Q: The target is 3-hydroxyacyl-ACP dehydratase from an unclassified Sulfurovum.

Target sequence: MKHLTKGLYTVRVIDESSWEVRLTDETHPIFKAHFESNPLLPAFLQIDILGELLGKNLQKISRSKFKLPILPNDLVLYRVVKKVDSDYSVKIFKDGKVASEIKVVYA

Starting nanobody, numbered sequentially along the chain: QVQLVESGGGLVQVGGSLRLSCVVSGSISSIVRIGWYRQAPGKRREMVADINIIGDTDYAGSVKGRFTISRDNAKKTSYLQMNNVKPEDTGVYYCRLYNGGLYWGQGTQVTVSS

In silico complex, binder last:
């Protein structure tokens, strides 16, 4: 899983709870493997990217809504709130609109 | 090009304190995760402390309660505050940066004497 994200994105930290994630172009294996004509970022990789940024392993997905597709070259904003008990509330924005809403547990 | 430079190592008496610094320089805009590893002679390099993108910390069991990792994003610097040091804390301390890839510093020697 972690090697699947090699070269997939870059990150710019805005503050302690917000980060911009820039997806690479459509030539990346993740985009080529699924979609020659309609590449998108698989939903589970949105969560795996966050785990890599946190340096933690996914334990549980309590809730998820994926509203907008994330595409090659997209710039998305991760907004993350850490709750008690290692719960995280995550919203991912694309062009100011909510693309994903996720509640997860990492360890 | 990314470079990590550790400083603050040296000789410290058992029970004493020492503060290590790691300054990150080069073509990098943000620190994602940064941590400290150590290697004693004849042993494998082991994790000591890590601090992630949201400021969460993780510690090896042997240093928990005695060592504190912190970061200053504006200065692109990590600190390791070592308190109540023990002989087993002796070793070369390395800074490690994760930012899409892994980067290591050259290390700084910490020697705990009785």
């Amino acid at each position: 899983m972690k090697h699947l994200t090699k070269g997939l994105y870059t990150v710019r930290v805005i503050d302690e709870s917000s980060w911009e994630v820039r997806l690479t172009d459509e030539t990346h294996p993740i985009f080529k493997a699924h979609f020659e004509s309609n590449p998108l970022l698989p939903a589970f990789l949105q969560i795996d990217i966050l785990g890599e940024l946190l340096g933690k392993n996914l334990q549980k997905i309590s809730r998820s809504k994926f509203k907008l597709p994330i595409l090659p070259n997209d710039l998305v904003l991760y907004r993350v709130v850490k709750k008690v008990d290692s719960d995280y509330s995550v919203k991912i924005f694309k062009d100011g609109k909510v693309a994903s809403e996720i509640k997860v547990v990492y360890a | 090009q990314v470079q990590l430079v550790e400083s603050g190592g040296g000789l410290v008496q058992v029970g004493g304190s020492l503060r290590l610094s790691c300054v990150v320089s080069g073509s990098i805009s943000s620190i994602v995760r940064i941590g400290w590893y150590r290697q004693a002679p004849g042993k494998r390099r082991e994790m000591v402390a890590d601090i992630n993108i949201i400021g969460d910390t993780d510690y090896a069991g042997s240093v928990k309660g005695r060592f504190t990792i912190s970061r200053d994003n504006a200065k692109k610097t990590s600190y390791l505050q070592m308190n109540n040091v023990k002989p087993e804390d002796t070793g070369v301390y390395y800074c490690r940066l994760y930012n899409g890839g892994l980067y290591w510093g050259q290390g700084t020697q910490v020697t705990v004497s009785s």

A: All structures and effects described here come from computation, and none has been measured in an experiment.

Q: In the first trial, does S30→A + D56→N + Y98→V in the binder leave predicted binding unchanged?

A: No, it drops sharply, and the model cannot place the binder reliably. Originally, S30 in CDR1 hydrogen-bonds to the backbone of target V13, while D56 in CDR2 forms a salt bridge with target K82. Alanine lacks the hydroxyl and asparagine the charge, so either could matter. Y98 in CDR3 only grazed the target. The starting design remains the incumbent, the best so far.

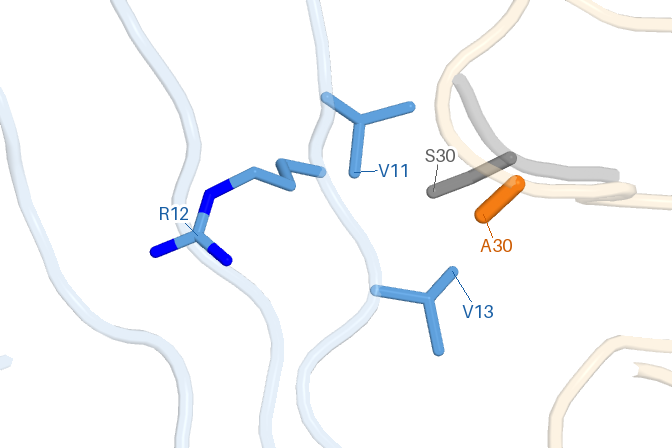
S30→A overlaid on the starting pose near target V11, R12 and V13, with the old side chain gray, the new one orange and target residues blue. In every panel, a dashed line is a polar contact in that particular model; the text goes by what most predictions agree on, which may be fewer bonds.

Q: Is I53→P + I54→L + D56→R expected to let the binder engage the target more strongly?

A: No, far less strongly, with no dependable pose. The two CDR2 isoleucines cover a hydrophobic patch that includes target W19 and L54. Proline constrains the backbone, leucine branches differently, and arginine brings positive charge near target K82. Any of these could be responsible.

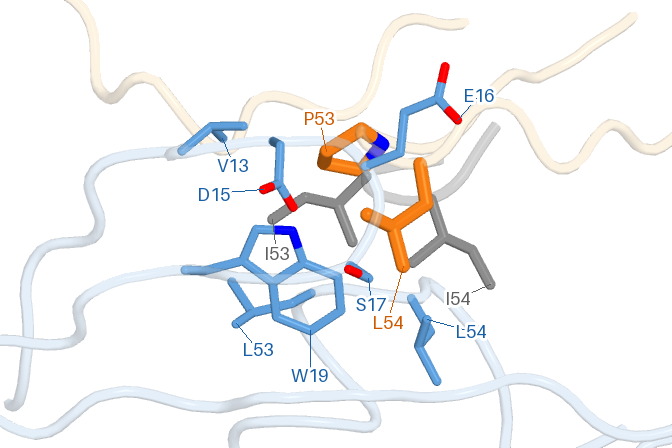
I53→P + I54→L overlaid near target V13, W19, L53 and L54.

Q: Is predicted binding lower or higher after I53→K + D56→S + Y98→R?

A: Much lower, and the binder's position becomes uncertain. Binder I53 sat against target V13, W19, L53 and L54, probably poor company for a charged lysine. Serine also gives up the salt bridge at 56, so the blame cannot be assigned.

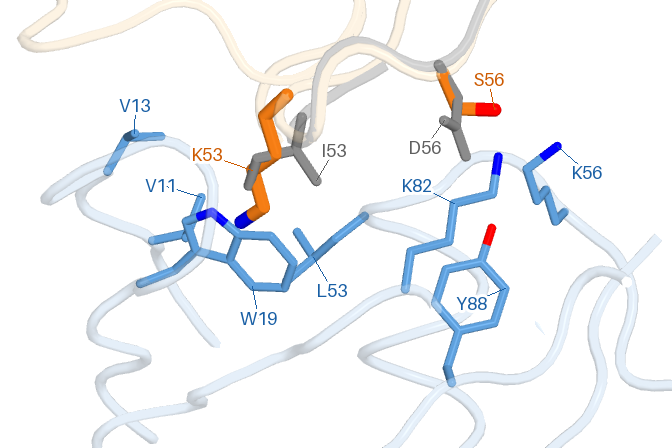
I53→K + D56→S overlaid near target V13, W19, K82 and Y88.

Q: Does R33→W alone leave modelled binding unchanged?

A: No, it falls steeply, leaving no trustworthy pose. R33 in CDR1 hydrogen-bonds to the backbone of target E52 and lies against target L53 and G55, where a helix ends. A rigid indole probably cannot reproduce arginine's flexible reach and hydrogen bonding.

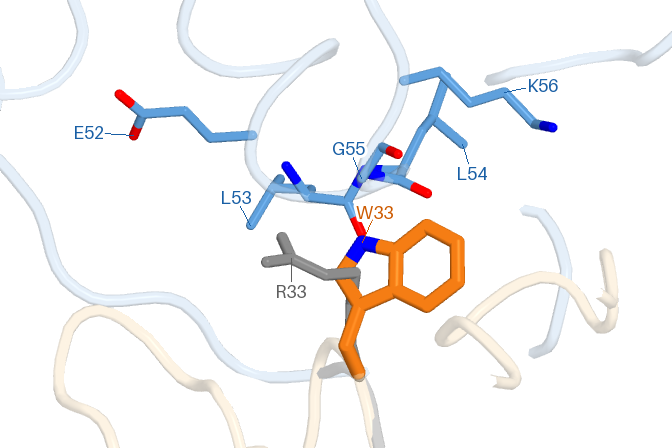
R33→W overlaid near target E52, L53 and G55.

Q: Will S30→N + I31→E + I53→V let the binder engage more strongly in the model?

A: No, much less strongly, and no clear arrangement emerges. Binder S30 and I53 both rested on target V13, which I31 only brushed. A larger residue at 30, a new charge at 31 and a shorter side chain at 53 could each unsettle that area.

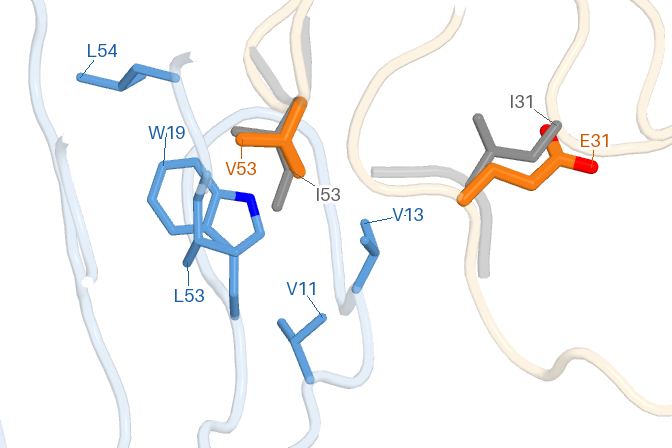
I53→V + I31→E overlaid near target V13, W19 and L53.

Q: Is computed binding lower or higher after R33→M + D56→A + N99→I?

A: Far lower, without a credible pose. Methionine keeps some of arginine's length but cannot donate its hydrogen bond to target E52, and alanine cannot pair with target K82. Binder N99 in CDR3 had only skimmed target V11, and its share is unknown.

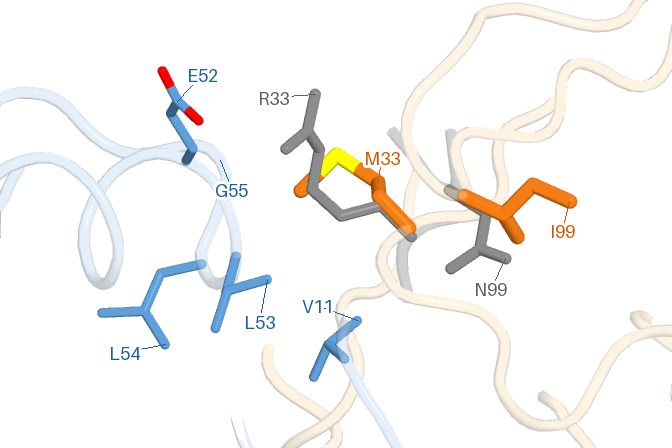
R33→M + N99→I overlaid near target V11, E52 and L53.

Q: Does S30→L + N52→V + D56→E leave predicted binding unchanged?

A: No, it goes down heavily, and the placement is unreliable. Binder S30 and N52, the latter in CDR2, hydrogen-bonded to the backbone of target V13 and L54 respectively. Their hydrophobic replacements have no side-chain donors, which may explain the loss. Glutamate keeps the charge at 56.

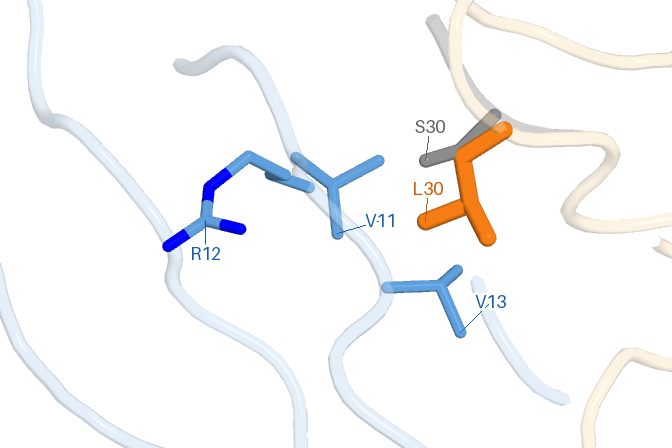
S30→L overlaid near target V11, R12 and V13.

Q: Should R33→S + I53→M + Y98→F make the modelled binder engage more strongly?

A: No, far less strongly, with no settled pose. Serine is probably too short to reach target E52 as R33 did. Methionine also reshapes the hydrophobic contact at 53, and phenylalanine drops the hydroxyl that Y98 carried near target Y9 and E52.

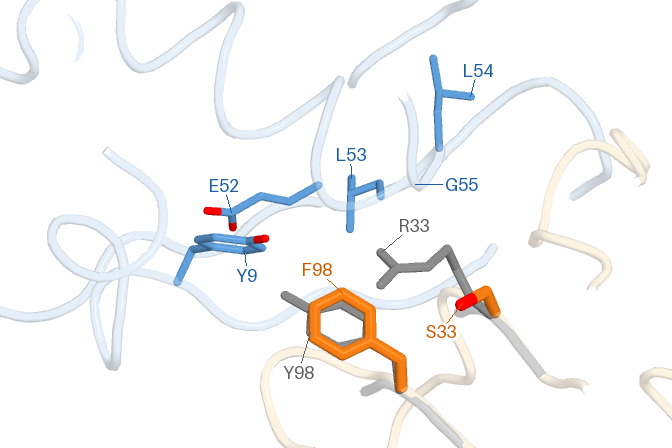
Y98→F + R33→S overlaid near target Y9, E52 and L53.

Q: Is predicted binding lower or higher after R33→A by itself?

A: Much lower, and the model finds no convincing complex. Alanine removes most of the side chain that met target E52, L53 and G55. Since both a small and a bulky replacement fare badly alone, arginine's own contacts appear important.

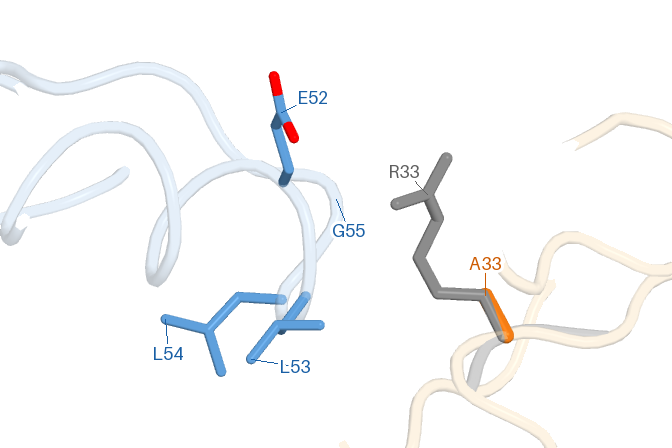
R33→A overlaid near target E52, L53 and G55.

Q: Does V32→P + D56→E + G100→R leave computed binding unchanged?

A: No, it declines sharply, and the pose is doubtful. Binder V32 leaned on target L53, and proline could distort CDR1 right beside R33. G100 had no consistent contact, but replacing glycine may restrict CDR3. The effect of the glutamate cannot be separated from these.

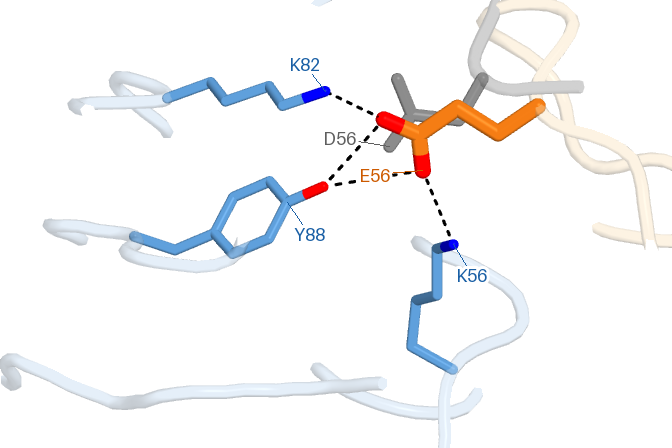
D56→E with target K56, K82 and Y88.

Q: Is D56→Y alone predicted to let the binder engage more strongly?

A: No, much less strongly, with no reliable placement. The aspartate paired with target K82 and hydrogen-bonded to target Y88. Tyrosine is bulky and neutral, which suggests that this site needs an acid, has little room for a ring, or both.

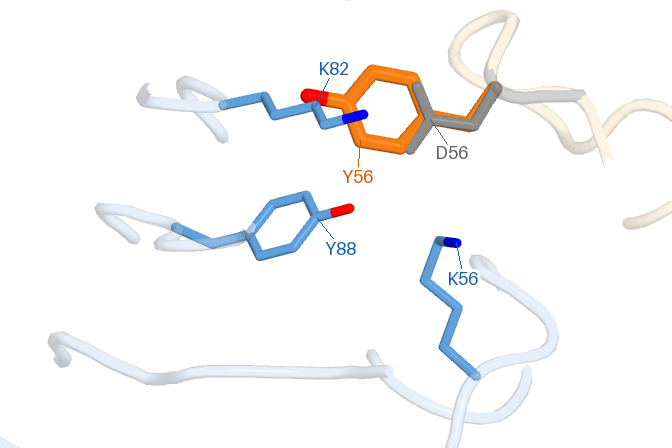
D56→Y overlaid near target K56, K82 and Y88.

Q: Is modelled binding lower or higher after S29→E?

A: Higher. S29 in CDR1 only grazed target V11, whereas the glutamate lies against target R12. Binder N99 also gains packing on target V11. A longer, negative side chain plausibly suits the arginine, although no salt bridge is predicted. This design becomes the incumbent, and E29 carries forward.

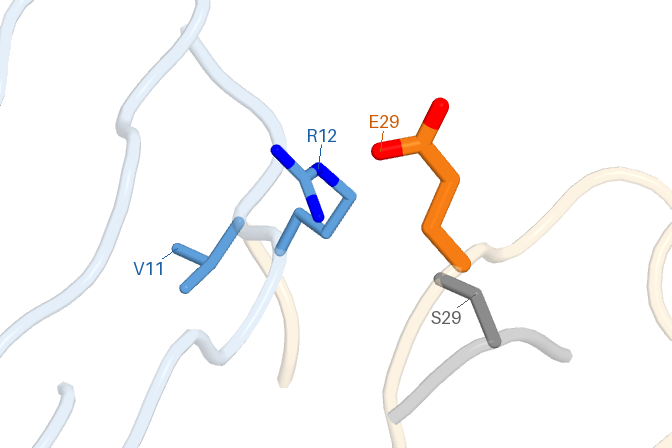
S29→E with target V11 and R12.

Q: Does S30→R + D56→M + G100→R leave the new incumbent's predicted binding unchanged?

A: No, it drops a long way, and the binder cannot be placed with confidence. S30 now sits against target R12 as well as V13, so arginine could crowd and repel there. Methionine forfeits the salt bridge to target K82, and replacing G100 may disturb its backbone hydrogen bond with target G7.

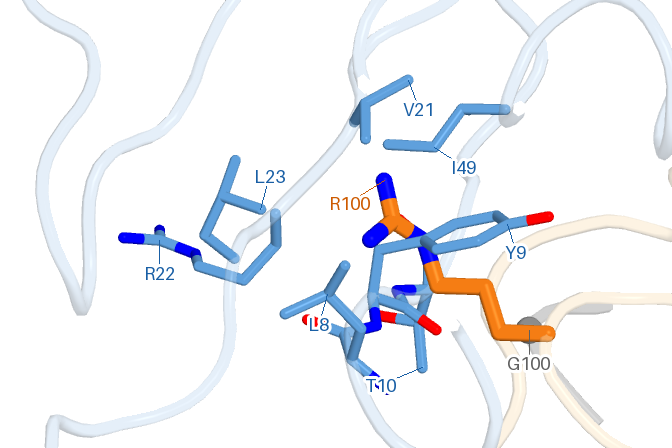
G100→R overlaid near target L8, Y9 and T10.

Q: Will E29→D + N52→S + I53→M let the binder engage more strongly, as modelled?

A: No, far less strongly, with no dependable arrangement. Serine may fall short of the hydrogen bond from binder N52 to target L54. Unbranched methionine may fit target V13, W19 and L53 less well than isoleucine. Aspartate shortens the side chain facing target R12.

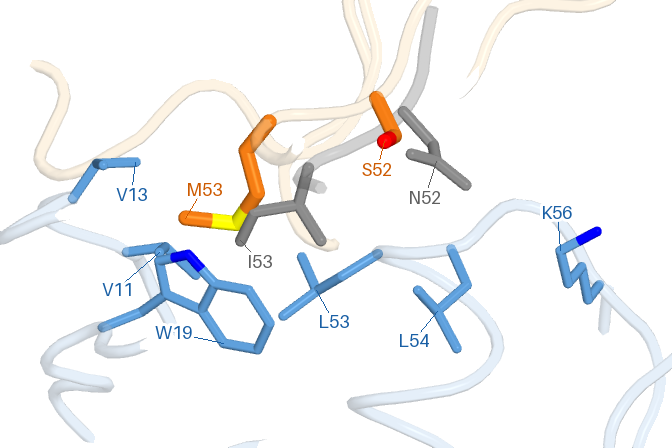
I53→M + N52→S overlaid near target V13, W19, L53 and L54.

Q: Is predicted binding lower or higher after E29→D alone?

A: Neither; it is essentially the same. Aspartate still rests on target R12, though binder S30 loses its contact with that residue. Either acid seems to serve, which points to the changes at 52 and 53 as the likelier trouble in the previous trial. The incumbent keeps E29.

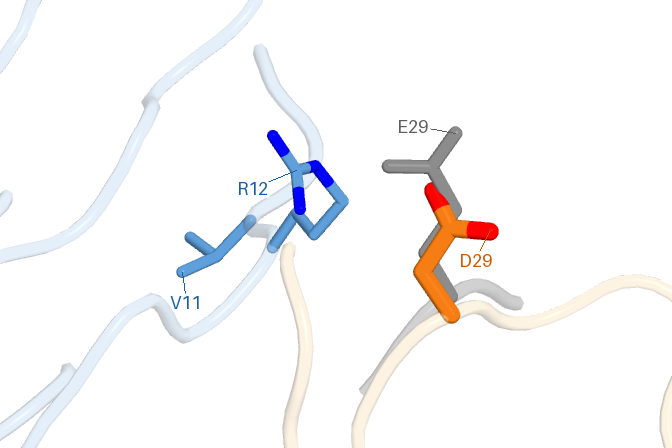
E29→D with target V11 and R12.

Q: Does S30→T + I53→V + N99→S leave computed binding unchanged?

A: No, it falls greatly, and the pose is uncertain, although each change is conservative. Threonine adds a methyl beside target V13, and valine removes a carbon from the hydrophobic contact. Serine may miss the hydrogen bond that binder N99 makes to the backbone of target V11. A close fit may be needed at one or more of these sites.

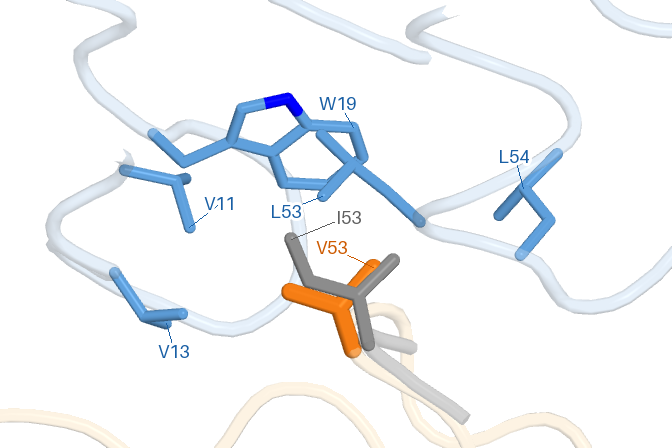
I53→V with target V13, W19 and L53.

Q: Is I31→L + V32→A + D56→E expected to let the binder engage more strongly?

A: Yes, more strongly. The incumbent's D56 had only its salt bridge with target K82. Glutamate keeps that, packs against the same lysine, bridges to target K56 and hydrogen-bonds to target Y88. Position 31 has no stable contact before or after, and A32 merely brushes target V11 and L53, where valine packed.

The acid's longer reach is a plausible explanation, but it is not isolated, and D56→E also appears in two much poorer variants with other partners. All three changes enter the incumbent.

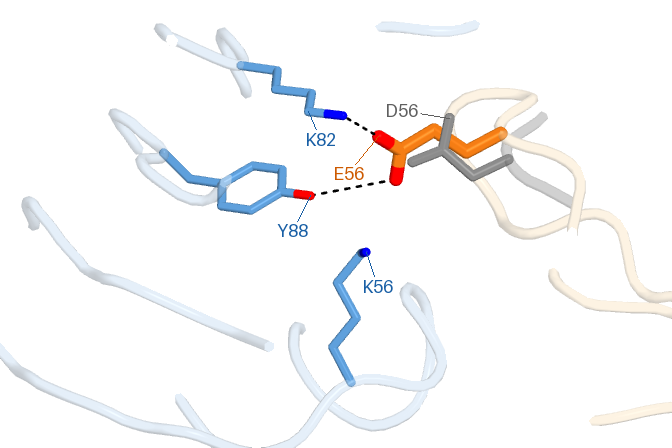
D56→E with target K56, K82 and Y88.

Q: Is predicted binding lower or higher after S30→V + I53→R + Y98→W?

A: Much lower, with no credible pose. In this incumbent, Y98 packs against target E52 and hydrogen-bonds to it, an arrangement tryptophan may not match. Valine removes the hydroxyl at 30, and arginine brings charge to the hydrophobic patch around target W19.

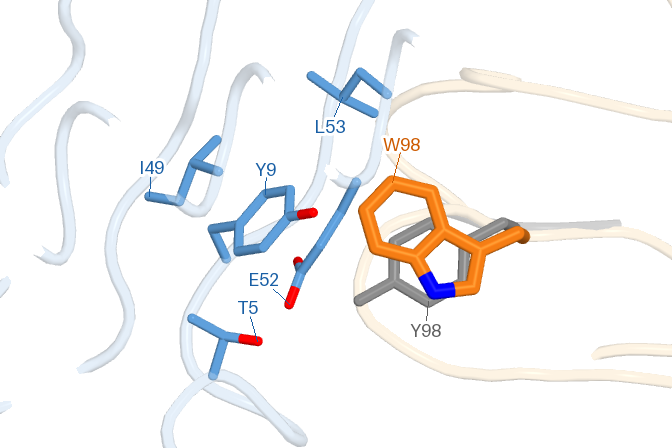
Y98→W overlaid near target Y9, E52 and L53.

Q: Does R33→P + E56→D + G100→F leave modelled binding unchanged?

A: No, it goes down steeply, and the placement is unresolved. Proline cannot supply R33's hydrogen bond to target E52, and the earlier single changes there make it a strong suspect. Aspartate may also lose the reach to target K56, while phenylalanine could disturb the backbone pairing with target G7.

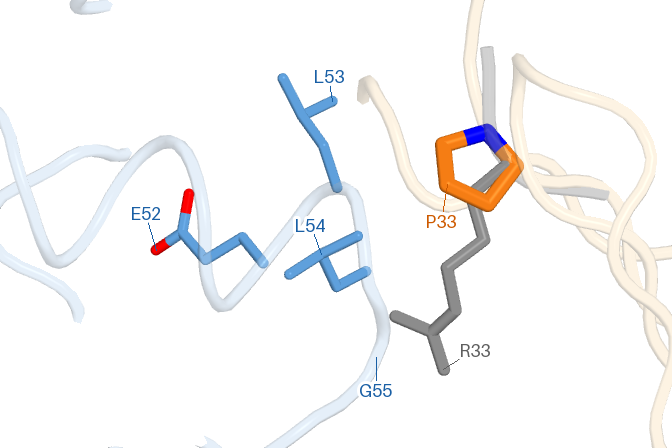
R33→P overlaid near target E52, L53 and G55.

Q: Which design is best overall?

A: The one carrying S29→E + I31→L + V32→A + D56→E. It is predicted to bind far better than the start, with moderate confidence in its interface.

Its sequence is: QVQLVESGGGLVQVGGSLRLSCVVSGSIESLARIGWYRQAPGKRREMVADINIIGETDYAGSVKGRFTISRDNAKKTSYLQMNNVKPEDTGVYYCRLYNGGLYWGQGTQVTVSS

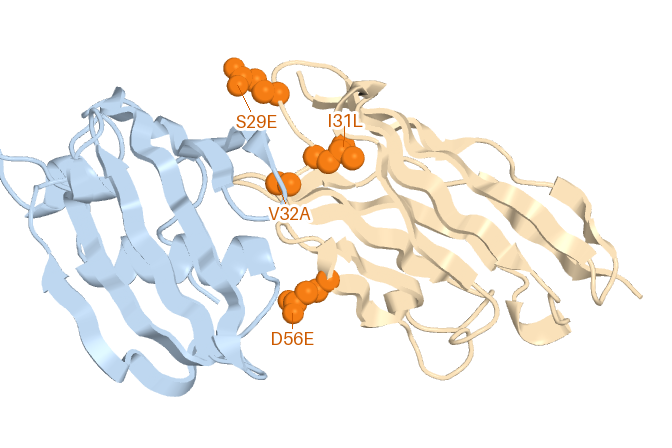
The whole final complex, with the target pale blue, the binder pale orange and side chains that differ from the start as orange spheres.

Q: What does this target want from a binder?

A: The predictions favor hydrophobic packing flanked by hydrogen bonds and acids. Binder I53 and I54 cover the patch formed by target V13, W19, L53 and L54. Binder S30, R33, N52 and N99 hydrogen-bond to the target backbone at V13, E52, L54 and V11 respectively. Binder Y98 meets target E52, and G100 pairs with the backbone of target G7.

They favor either acid at binder position 29, beside target R12, and an acid at 56, where the best design's glutamate reaches target K56 and K82. Leucine at 31 and alanine at 32 are tolerated together.

The clearest things to avoid are replacing binder R33 and putting tyrosine at 56. Variants that alter S30, N52, I53, Y98, N99 or G100, or put proline in these loops, also fare badly in the predictions, but always alongside other changes, so those warnings are less certain.